Engineer: The target is fluorescence recovery protein: MTQVDWPSTETEIARKAFHKGNERAVTVLIGVIQTKSQSLNSLESVCSLHDYLSTERYEIEGRMEFNYDTILFSLAEMMKRNLIEATDLQGLDPKKVSKIKAMSLF

The starting antibody Fv, numbered sequentially along each chain, is: VH: QVQLVQSGAEVKKPGASVKVSCKASGYTSTNYSMHWVRQAPGQGLEWMGRIEFKYGTKKYAPRLQDRVTMTRDTSTSTVYMELSSLRSEDTAVYYCARLSFERYDYWGQGTTVTVSS VL: DVVMTQSPLSLPVTLGQPASISCKSSQSLVLDDDKYGLNWFQQRPGQSPRRLIYEGSNRDSGVPDRFSGSGSGTDFTLKISRVEAEDVGVYYCMQIYDEYLTFGQGTRLEIK

A model of the two together, with the target as the first chain:
């Protein structure tokens, strides 16, 4: 989809859901870091935590900018991870919501 | 090429639980969902749910939600489906499948679970 | 809940003749202008299911062109232009519109 497919009211709803999903992703990441830190007992476990963080940073940096071309995919990925809910999408065109829900199952 | 290999056939009594495994090989991505679909003898396909492999988030069919548990082991590229409180009507072939919205589907060979008194 | 209803449930066909299988949903499956949350699967005897058609009308790679999907809204059709012996099996539609996947009951295709 492109910007022409996004009325300003729908764009606002999508941006709000996108920000909520990203904030929740960070909250989940912090929880995982705290848990893994409690289990550190060797150089191997320290290196494992480092590798985990490097991967997660790369993933987060790839999602931080709102993009009309990828926003449906981004919202579907967030819903797939339970970072946003169907109620966060209220006011979007029903076809957009249905596509996001369908993609989130896969 | 992706392959999904499931654990072997199981015979169980009513009230027991069964845990079926599905091991993925032949790829490098961890960003996928594994689905479970079952088929009773002579019957159609029934979707049971899915687990997202990287983060472990689950979605279960409402009819089975109280009895199904899906887990995964990232170190072995294996997903598990456990069905508890088995009944005779749970006798079926259980498939794991990597279903895709617009990409290729991959299916396991199926695991026969027989529930008999 | 999206209910998927297939007809016929049993379809005996003469080899080389066309076959047509109907799938109806309890609600619209429109995802985009010409894309639908509806897939078709084939299950040959003793085999795992195989996807044939995605999004209502798109044929998967390696699926013979005698298979075609059509329809819109709530009414969908899988057609086989000339049935071959290897087409024997059960055909399922599946919706991907709601937050859960559901299959139709299946249509058993048999050679007369």
């Amino acid at each position: 989809m492109t910007q022409v497919d996004w009325p300003s009211t729908e764009t606002e709803i999508a941006r709000k859901a996108f920000h909520k999903g990203n904030e929740r992703a960070v909250t989940v990441l912090i929880g995982v870091i705290q848990t893994k830190s409690q289990s550190l007992n060797s150089l191997e476990s320290v290196c494992s935590l480092h590798d985990y963080l490097s991967t997660e940073r790369y993933e987060i940096e790839g999602r931080m900018e709102f993009n009309y071309d990828t926003i449906l995919f981004s919202l579907a990925e967030m819903m797939k991870r339970n970072l946003i809910e169907a109620t966060d999408l209220q006011g979007l065109d029903p076809k957009k919501v249905s596509k996001i829900k369908a993609m989130s199952l896969f | 090429q992706v392959q999904l290999v499931q654990s072997g056939a199981e015979v169980k009594k009513p009230g027991a639980s069964v845990k079926v495994s599905c091991k993925a090989s032949g790829y490098t991505s961890t960003n996928y969902s594994m689905h479970w679909v079952r088929q009773a003898p002579g019957q159609g396909l029934e979707w049971m749910g899915r687990i997202e492999f990287k983060y472990g988030t689950k979605k279960y069919a409402p009819r089975l939600q109280d009895r199904v548990t899906m887990t995964r082991d990232t170190s072995t590229s294996t997903v598990y489906m456990e069905l508890s409180s088995l009944r005779s009507e749970d006798t079926a072939v259980y498939y794991c499948a990597r279903l895709s919205f617009e990409r290729y589907d991959y299916w396991g060979q199926g695991t026969t679970v027989t529930v008999s008194s | 809940d999206v209910v998927m209803t297939q007809s016929p449930l049993s379809l005996p066909v003469t080899l080389g003749q066309p076959a047509s299988i109907s799938c109806k949903s309890s609600q619209s499956l429109v995802l985009d202008d010409d894309k639908y949350g509806l897939n078709w699967f084939q299950q040959r005897p003793g085999q795992s299911p195989r996807r044939l058609i995605y999004e209502g009308s798109n044929r998967d790679s390696g699926v013979p062109d005698r298979f075609s999907g059509s329809g819109s809204g709530t009414d969908f059709t899988l057609k086989i232009s000339r049935v071959e012996a290897e087409d024997v099996g059960v055909y399922y539609c599946m919706q991907i519109y709601d937050e859960y996947l559901t299959f139709g009951q299946g249509t058993r295709l048999e050679i007369k």

Analyst: All structures and outcomes here are computed predictions, not laboratory measurements.

Engineer: Does light Asp32Asn weaken or strengthen binding to the target?

Analyst: It strengthens predicted binding. In CDR-L1, Asp32 forms a salt bridge with target Lys99, whereas the neutral Asn rests against target Lys95. Heavy Phe101 also gains contact with Lys99, so the new packing may outweigh the lost charge pair. This variant becomes the working design.

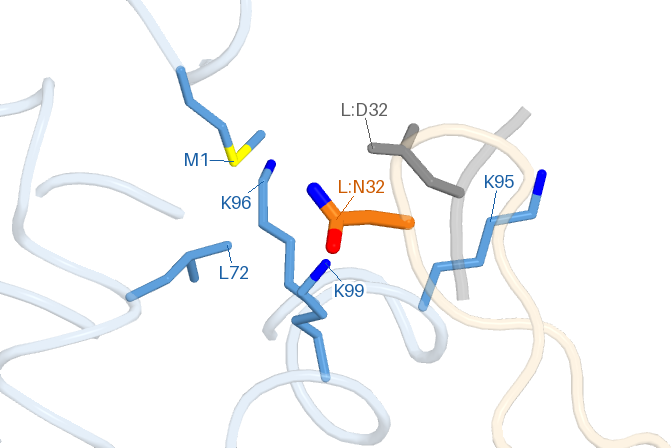
Light Asp32Asn, with the old side chain gray, the new one orange, and target residues including Lys95, Lys96 and Lys99 blue. These views use one predicted model apiece and draw its polar contacts as dashes; the description keeps to bonds found in a majority of the models.

Engineer: Characterise the effect of heavy Asn31Gln + heavy Phe101Leu on binding.

Analyst: Very unfavourable: modelled binding suffers badly. Asn31 in CDR-H1 only grazes target Glu77 and Lys80, while Phe101 in CDR-H3 lies against target Lys99, Ala102, Met103 and Phe106. The variant cannot be placed reliably, so its contacts are unknown. Losing the aromatic ring is a plausible cause, but the mutations are not separated. Neither is kept.

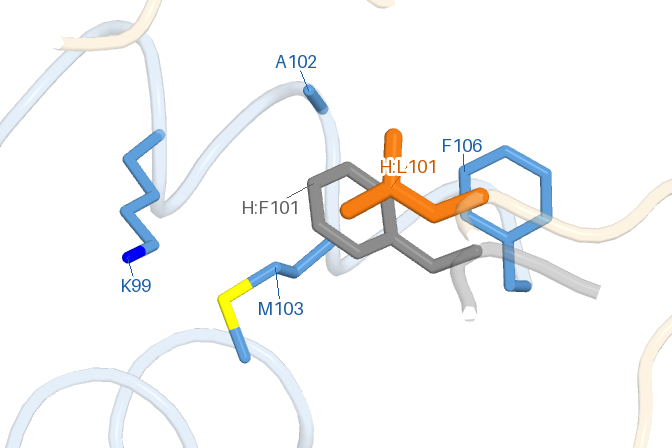
Heavy Phe101Leu, with target Lys99, Ala102, Met103 and Phe106.

Engineer: Is light Leu31Tyr harmful or helpful to the complex?

Analyst: Very harmful, by prediction, so Leu stays. This CDR-L1 residue touches target Ser98 and Ala102. Tyr keeps both and adds target Lys99, while heavy Thr57 reaches target Asn82. The long phenolic side chain may fit awkwardly against this helix, but the contacts alone don't explain the drop.

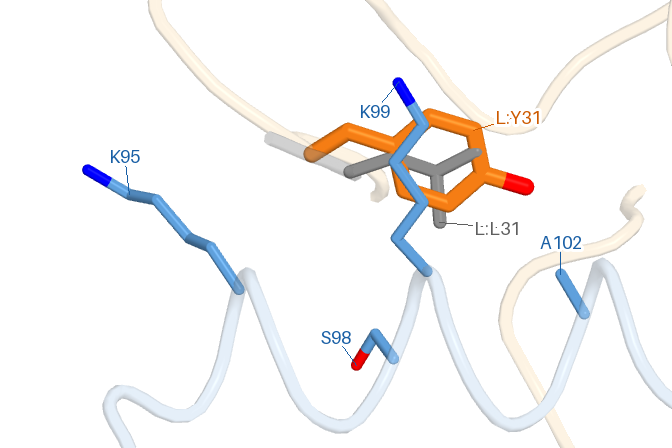
Light Leu31Tyr, with target Lys95, Ser98, Lys99 and Ala102.

Engineer: Does heavy Thr57Tyr + heavy Phe101Trp weaken or strengthen binding?

Analyst: It is predicted to weaken it. Thr57 in CDR-H2 hydrogen-bonds to the backbone of target Lys80 and leans on Arg81. Tyr shifts that bond to the Arg81 backbone and also touches target Asn82. Trp101 meets the same residues as Phe did.

Elsewhere, heavy Arg50 gains packing with target Leu105, light Asn32 meets target Met1, and light Leu31 leaves target Ala102. This variant alone cannot assign blame to either mutation, and the working design is unchanged.

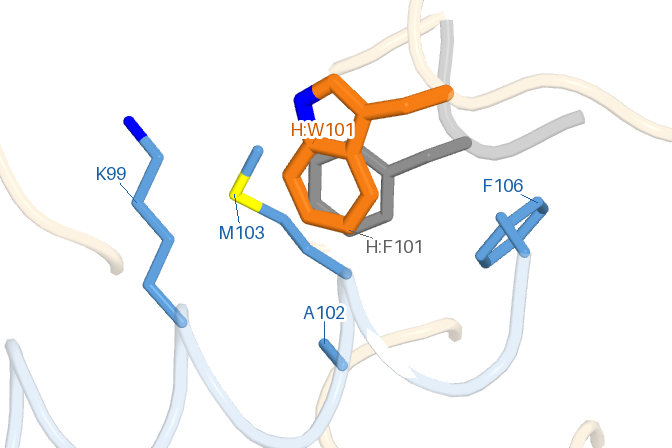
Heavy Phe101Trp, with target Lys99, Ala102, Met103 and Phe106.

Engineer: How would you characterise heavy Phe101Trp + light Val30Leu?

Analyst: Favourable: computed binding improves, and both mutations join the working design. Trp101 covers target Ala102, Met103 and Phe106 but gives up Lys99. In CDR-L1, Leu30 touches target Lys95 as Val did. Heavy Thr57 gains target Asn82, and light Leu31 loses Ala102. A broad indole ring plausibly suits the hydrophobic patch, though the gain belongs to the pair.

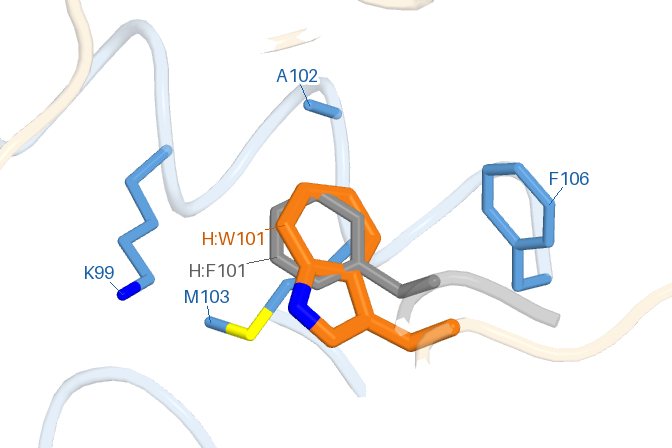
Heavy Phe101Trp beside target Lys99, Ala102, Met103 and Phe106.

Engineer: Is heavy Trp101Arg harmful or helpful?

Analyst: Severely harmful to the modelled complex, so Trp stays. Arg still touches target Phe106, but loses Ala102 and Met103 and brings a positive charge close to target Lys99. Heavy Arg50 trades its hydrogen bonds to the backbone of target Ser104 and Leu105 for the backbone of Lys80. Heavy Asn31 also bonds to Lys80, while heavy Thr57 loses its bond there. Repulsion and lost hydrophobic packing probably unsettle the wider interface.

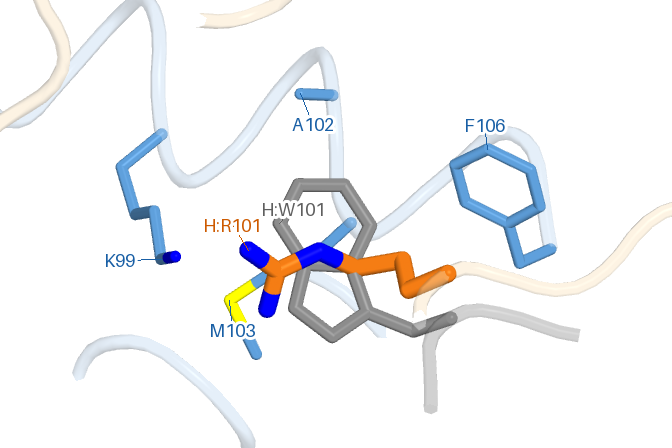
Heavy Trp101Arg, with target Lys99, Ala102, Met103 and Phe106.

Engineer: Does light Asn32Lys weaken or strengthen binding?

Analyst: It weakens predicted binding and is dropped. Asn now sits against target Lys95 and Lys99, whereas Lys reaches target Met1, Lys96 and Lys99. Light Asp33 gains a salt bridge to Lys99, but placing another positive charge among lysines likely costs more. Neutral Asn has fared better here than either Asp or Lys.

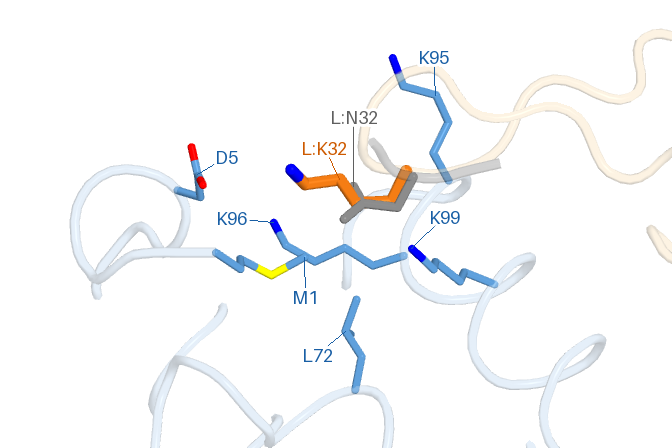
Light Asn32Lys, with target residues including Met1, Lys95, Lys96 and Lys99.

Engineer: Characterise the effect of heavy Asn31Phe.

Analyst: Neutral: expected binding is essentially unaltered, and Asn stays. Where Asn only brushes target Glu77 and Lys80, Phe settles against both and against Arg81. Meanwhile heavy Ser33 loses its packing with target Phe106. The changes may cancel, or a nonpolar ring may simply earn little on such a charged surface.

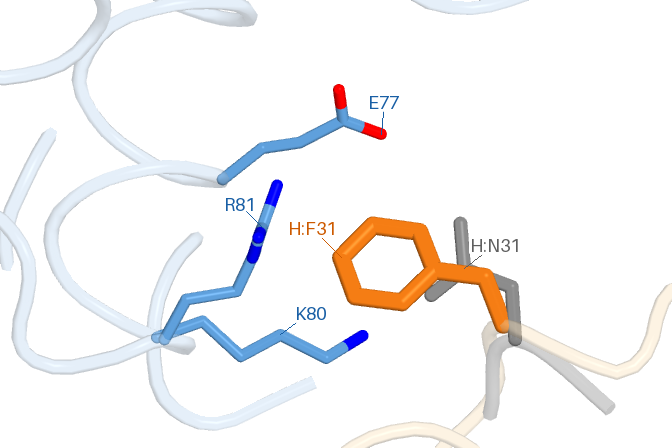
Heavy Asn31Phe, with target Glu77, Lys80 and Arg81.

Engineer: Is light Leu31His harmful or helpful to the complex?

Analyst: Helpful, the prediction says, and His enters the working design. It touches target Ser98 and Lys99, just as Leu does at this stage. The differences lie elsewhere: heavy Trp101 and light Asp33 gain packing against Lys99, and heavy Arg50 against target Leu105. A compact, polar ring may suit this polar stretch of helix and let its neighbours settle closer.

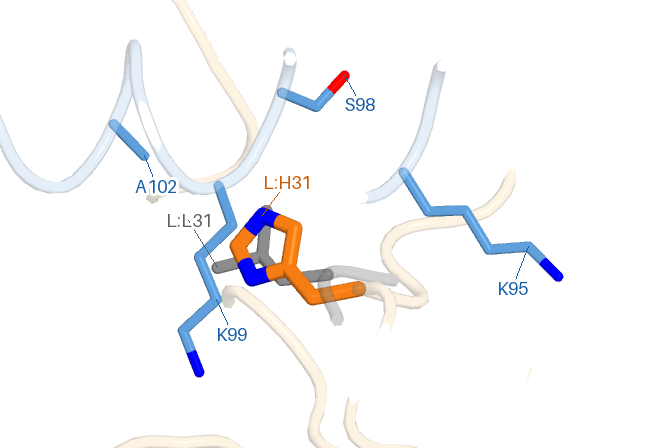
Light Leu31His, with target Lys95, Ser98, Lys99 and Ala102.

Engineer: Does light Ile96Ser weaken or strengthen binding?

Analyst: It greatly weakens computed binding, so Ile stays. Both side chains at this CDR-L3 position touch target Phe106, but small, polar Ser offers the ring much less hydrophobic surface, which is the likely cost. Heavy Ser33 also switches from packing against Phe106 to hydrogen-bonding with its backbone.

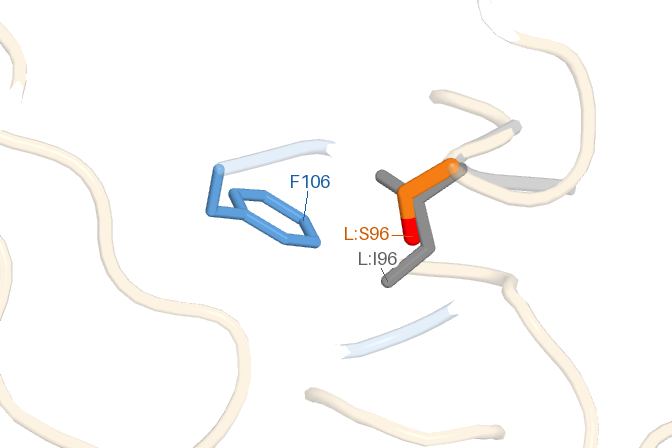
Light Ile96Ser beside target Phe106, with the earlier binder superimposed on the new pose.

Engineer: What is the effect of light Leu30Ser on binding?

Analyst: Neutral: predicted binding holds about steady, and the working design keeps Leu. Leu rests on target Lys95, while Ser scarcely reaches it. That contact therefore seems to contribute little.

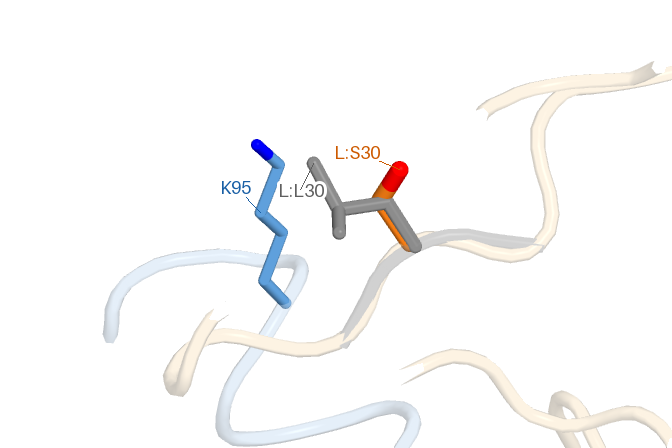
Light Leu30Ser, with target Lys95.

Engineer: Is heavy Ser33Val harmful or helpful?

Analyst: Harmful in the model, so Ser remains. In CDR-H1, Ser33 lies against target Phe106, and Val adds contact with target Lys80. Heavy Tyr55 gains a hydrogen bond to target Glu56, but heavy Arg50 loses its bond to the backbone of target Leu105, and light Asp98 leaves target Ser98. The branched side chain may nudge the end of the target out of position.

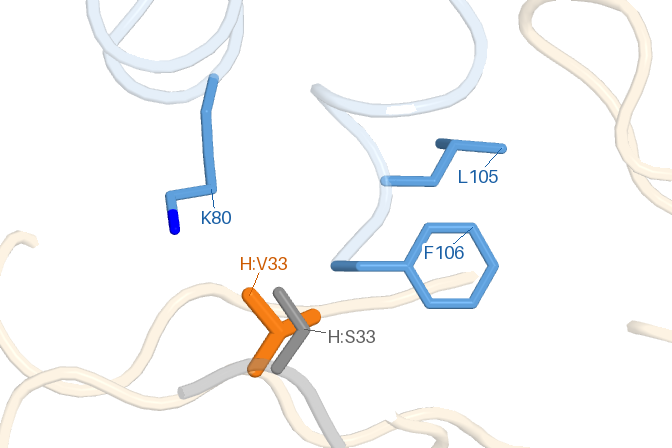
Heavy Ser33Val, with target Lys80, Leu105 and Phe106.

Engineer: Does heavy Arg50Glu + heavy Tyr55Glu weaken or strengthen binding?

Analyst: It sharply weakens predicted binding, and neither CDR-H2 mutation is kept. Arg50 hydrogen-bonds to the backbone of target Ser104 and Leu105 and lies against Leu105, while Tyr55 rests on target Arg81. No dependable arrangement emerges for the variant. Glu can replace neither Arg's hydrogen-bond donors nor Tyr's flat ring, so either loss could matter, even facing a site rich in positive charge.

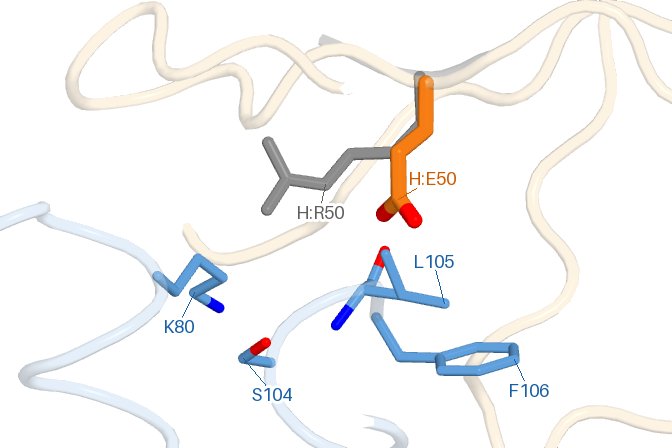
Heavy Arg50Glu with target Lys80, Ser104, Leu105 and Phe106, the variant superimposed on the earlier design's pose.

Engineer: Characterise the effect of light Leu30Trp.

Analyst: Unfavourable: modelled binding suffers, so Leu stays. Trp keeps Leu's contact with target Lys95, but light Asp98 in CDR-L3 loses both its contact with target Ser98 and its backbone-to-backbone hydrogen bond with target Ala102. Since Ser is tolerated here, the trouble is probably excess bulk disturbing the neighbouring loop.

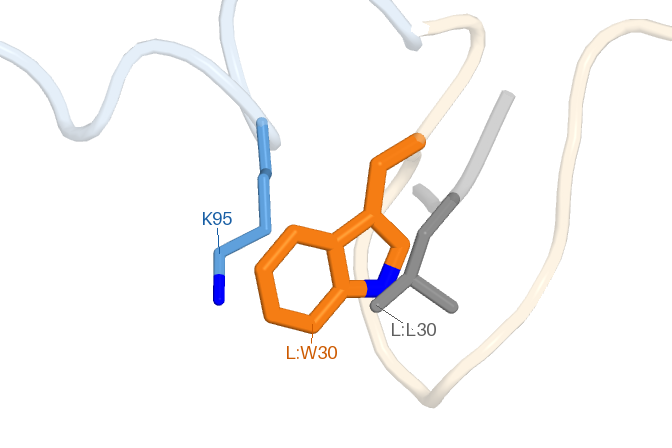
Light Leu30Trp, with target Lys95.

Engineer: Is light His31Ile harmful or helpful to the complex?

Analyst: It is predicted to be very harmful, and His is retained. Ile keeps the contacts with target Ser98 and Lys99 and adds Ala102. However, heavy Arg50 loses its hold on target Ser104 and Leu105 and bonds to the backbone of target Lys80 instead. Branching close to the backbone may shift how the target sits. With His ahead of Leu, and Tyr and Ile both faring badly, shape seems to matter more than added contact.

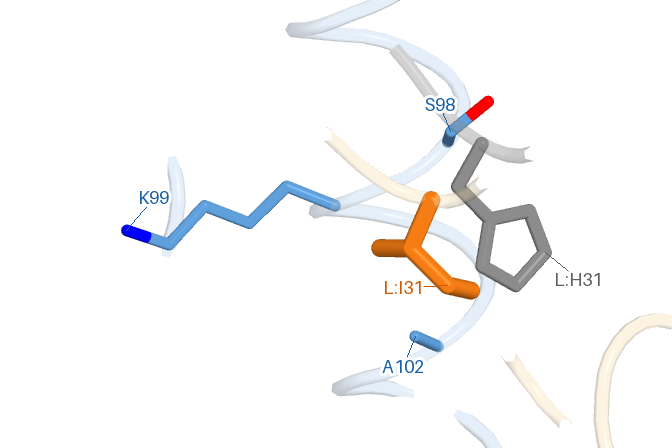
Light His31Ile with target Ser98, Lys99 and Ala102, the earlier binder superimposed on the new pose.

Engineer: Which design comes out best overall?

Analyst: The one carrying heavy Phe101Trp + light Val30Leu + light Leu31His + light Asp32Asn. Its interface is modelled with confidence, and it is predicted to bind far better than the starting antibody.

Its sequence is: VH: QVQLVQSGAEVKKPGASVKVSCKASGYTSTNYSMHWVRQAPGQGLEWMGRIEFKYGTKKYAPRLQDRVTMTRDTSTSTVYMELSSLRSEDTAVYYCARLSWERYDYWGQGTTVTVSS VL: DVVMTQSPLSLPVTLGQPASISCKSSQSLLHNDDKYGLNWFQQRPGQSPRRLIYEGSNRDSGVPDRFSGSGSGTDFTLKISRVEAEDVGVYYCMQIYDEYLTFGQGTRLEIK

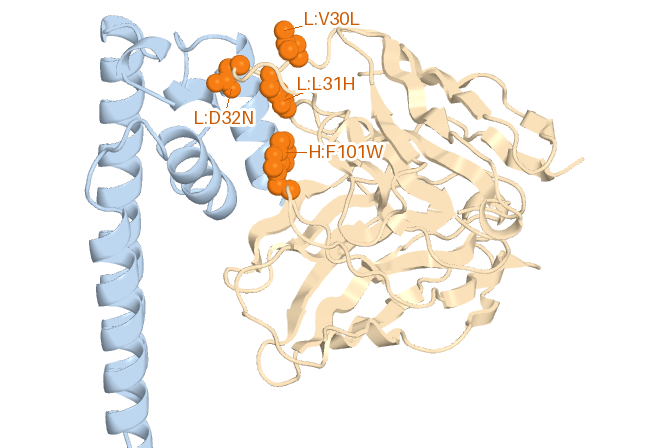
The whole final complex, with the target pale blue, the binder pale orange and the side chains that differ from the start as orange spheres.

Engineer: What does this target want from a binder?

Analyst: The predictions favour a hydrophobic cradle around target Leu105 and Phe106, built from heavy Leu99, light Ile96, light Leu101 and an aromatic residue at heavy 101, which also covers target Ala102 and Met103. Heavy His35 and Arg50 supply hydrogen bonds to the target backbone there, and small Ser is preferred to Val at heavy 33.

On one flank, heavy Lys54 pairs with target Glu56 and Glu59, while heavy Tyr55 and Thr57 hold the region around target Lys80 and Arg81. On the other, the helix bearing target Lys95, Ser98 and Lys99 favours compact, polar side chains: His at light 31 and Asn at light 32. Light Asp33 and Glu55 provide the salt bridges to Lys99.

The predictions argue against positive charge at heavy 101 or light 32, a small polar residue at light 96, Tyr or Ile at light 31, Trp at light 30, and making heavy 50 and 55 acidic together. Extra contact at the rim, as at heavy 31, is expected to add little, so the priority is to preserve the fit around target Leu105 and Phe106.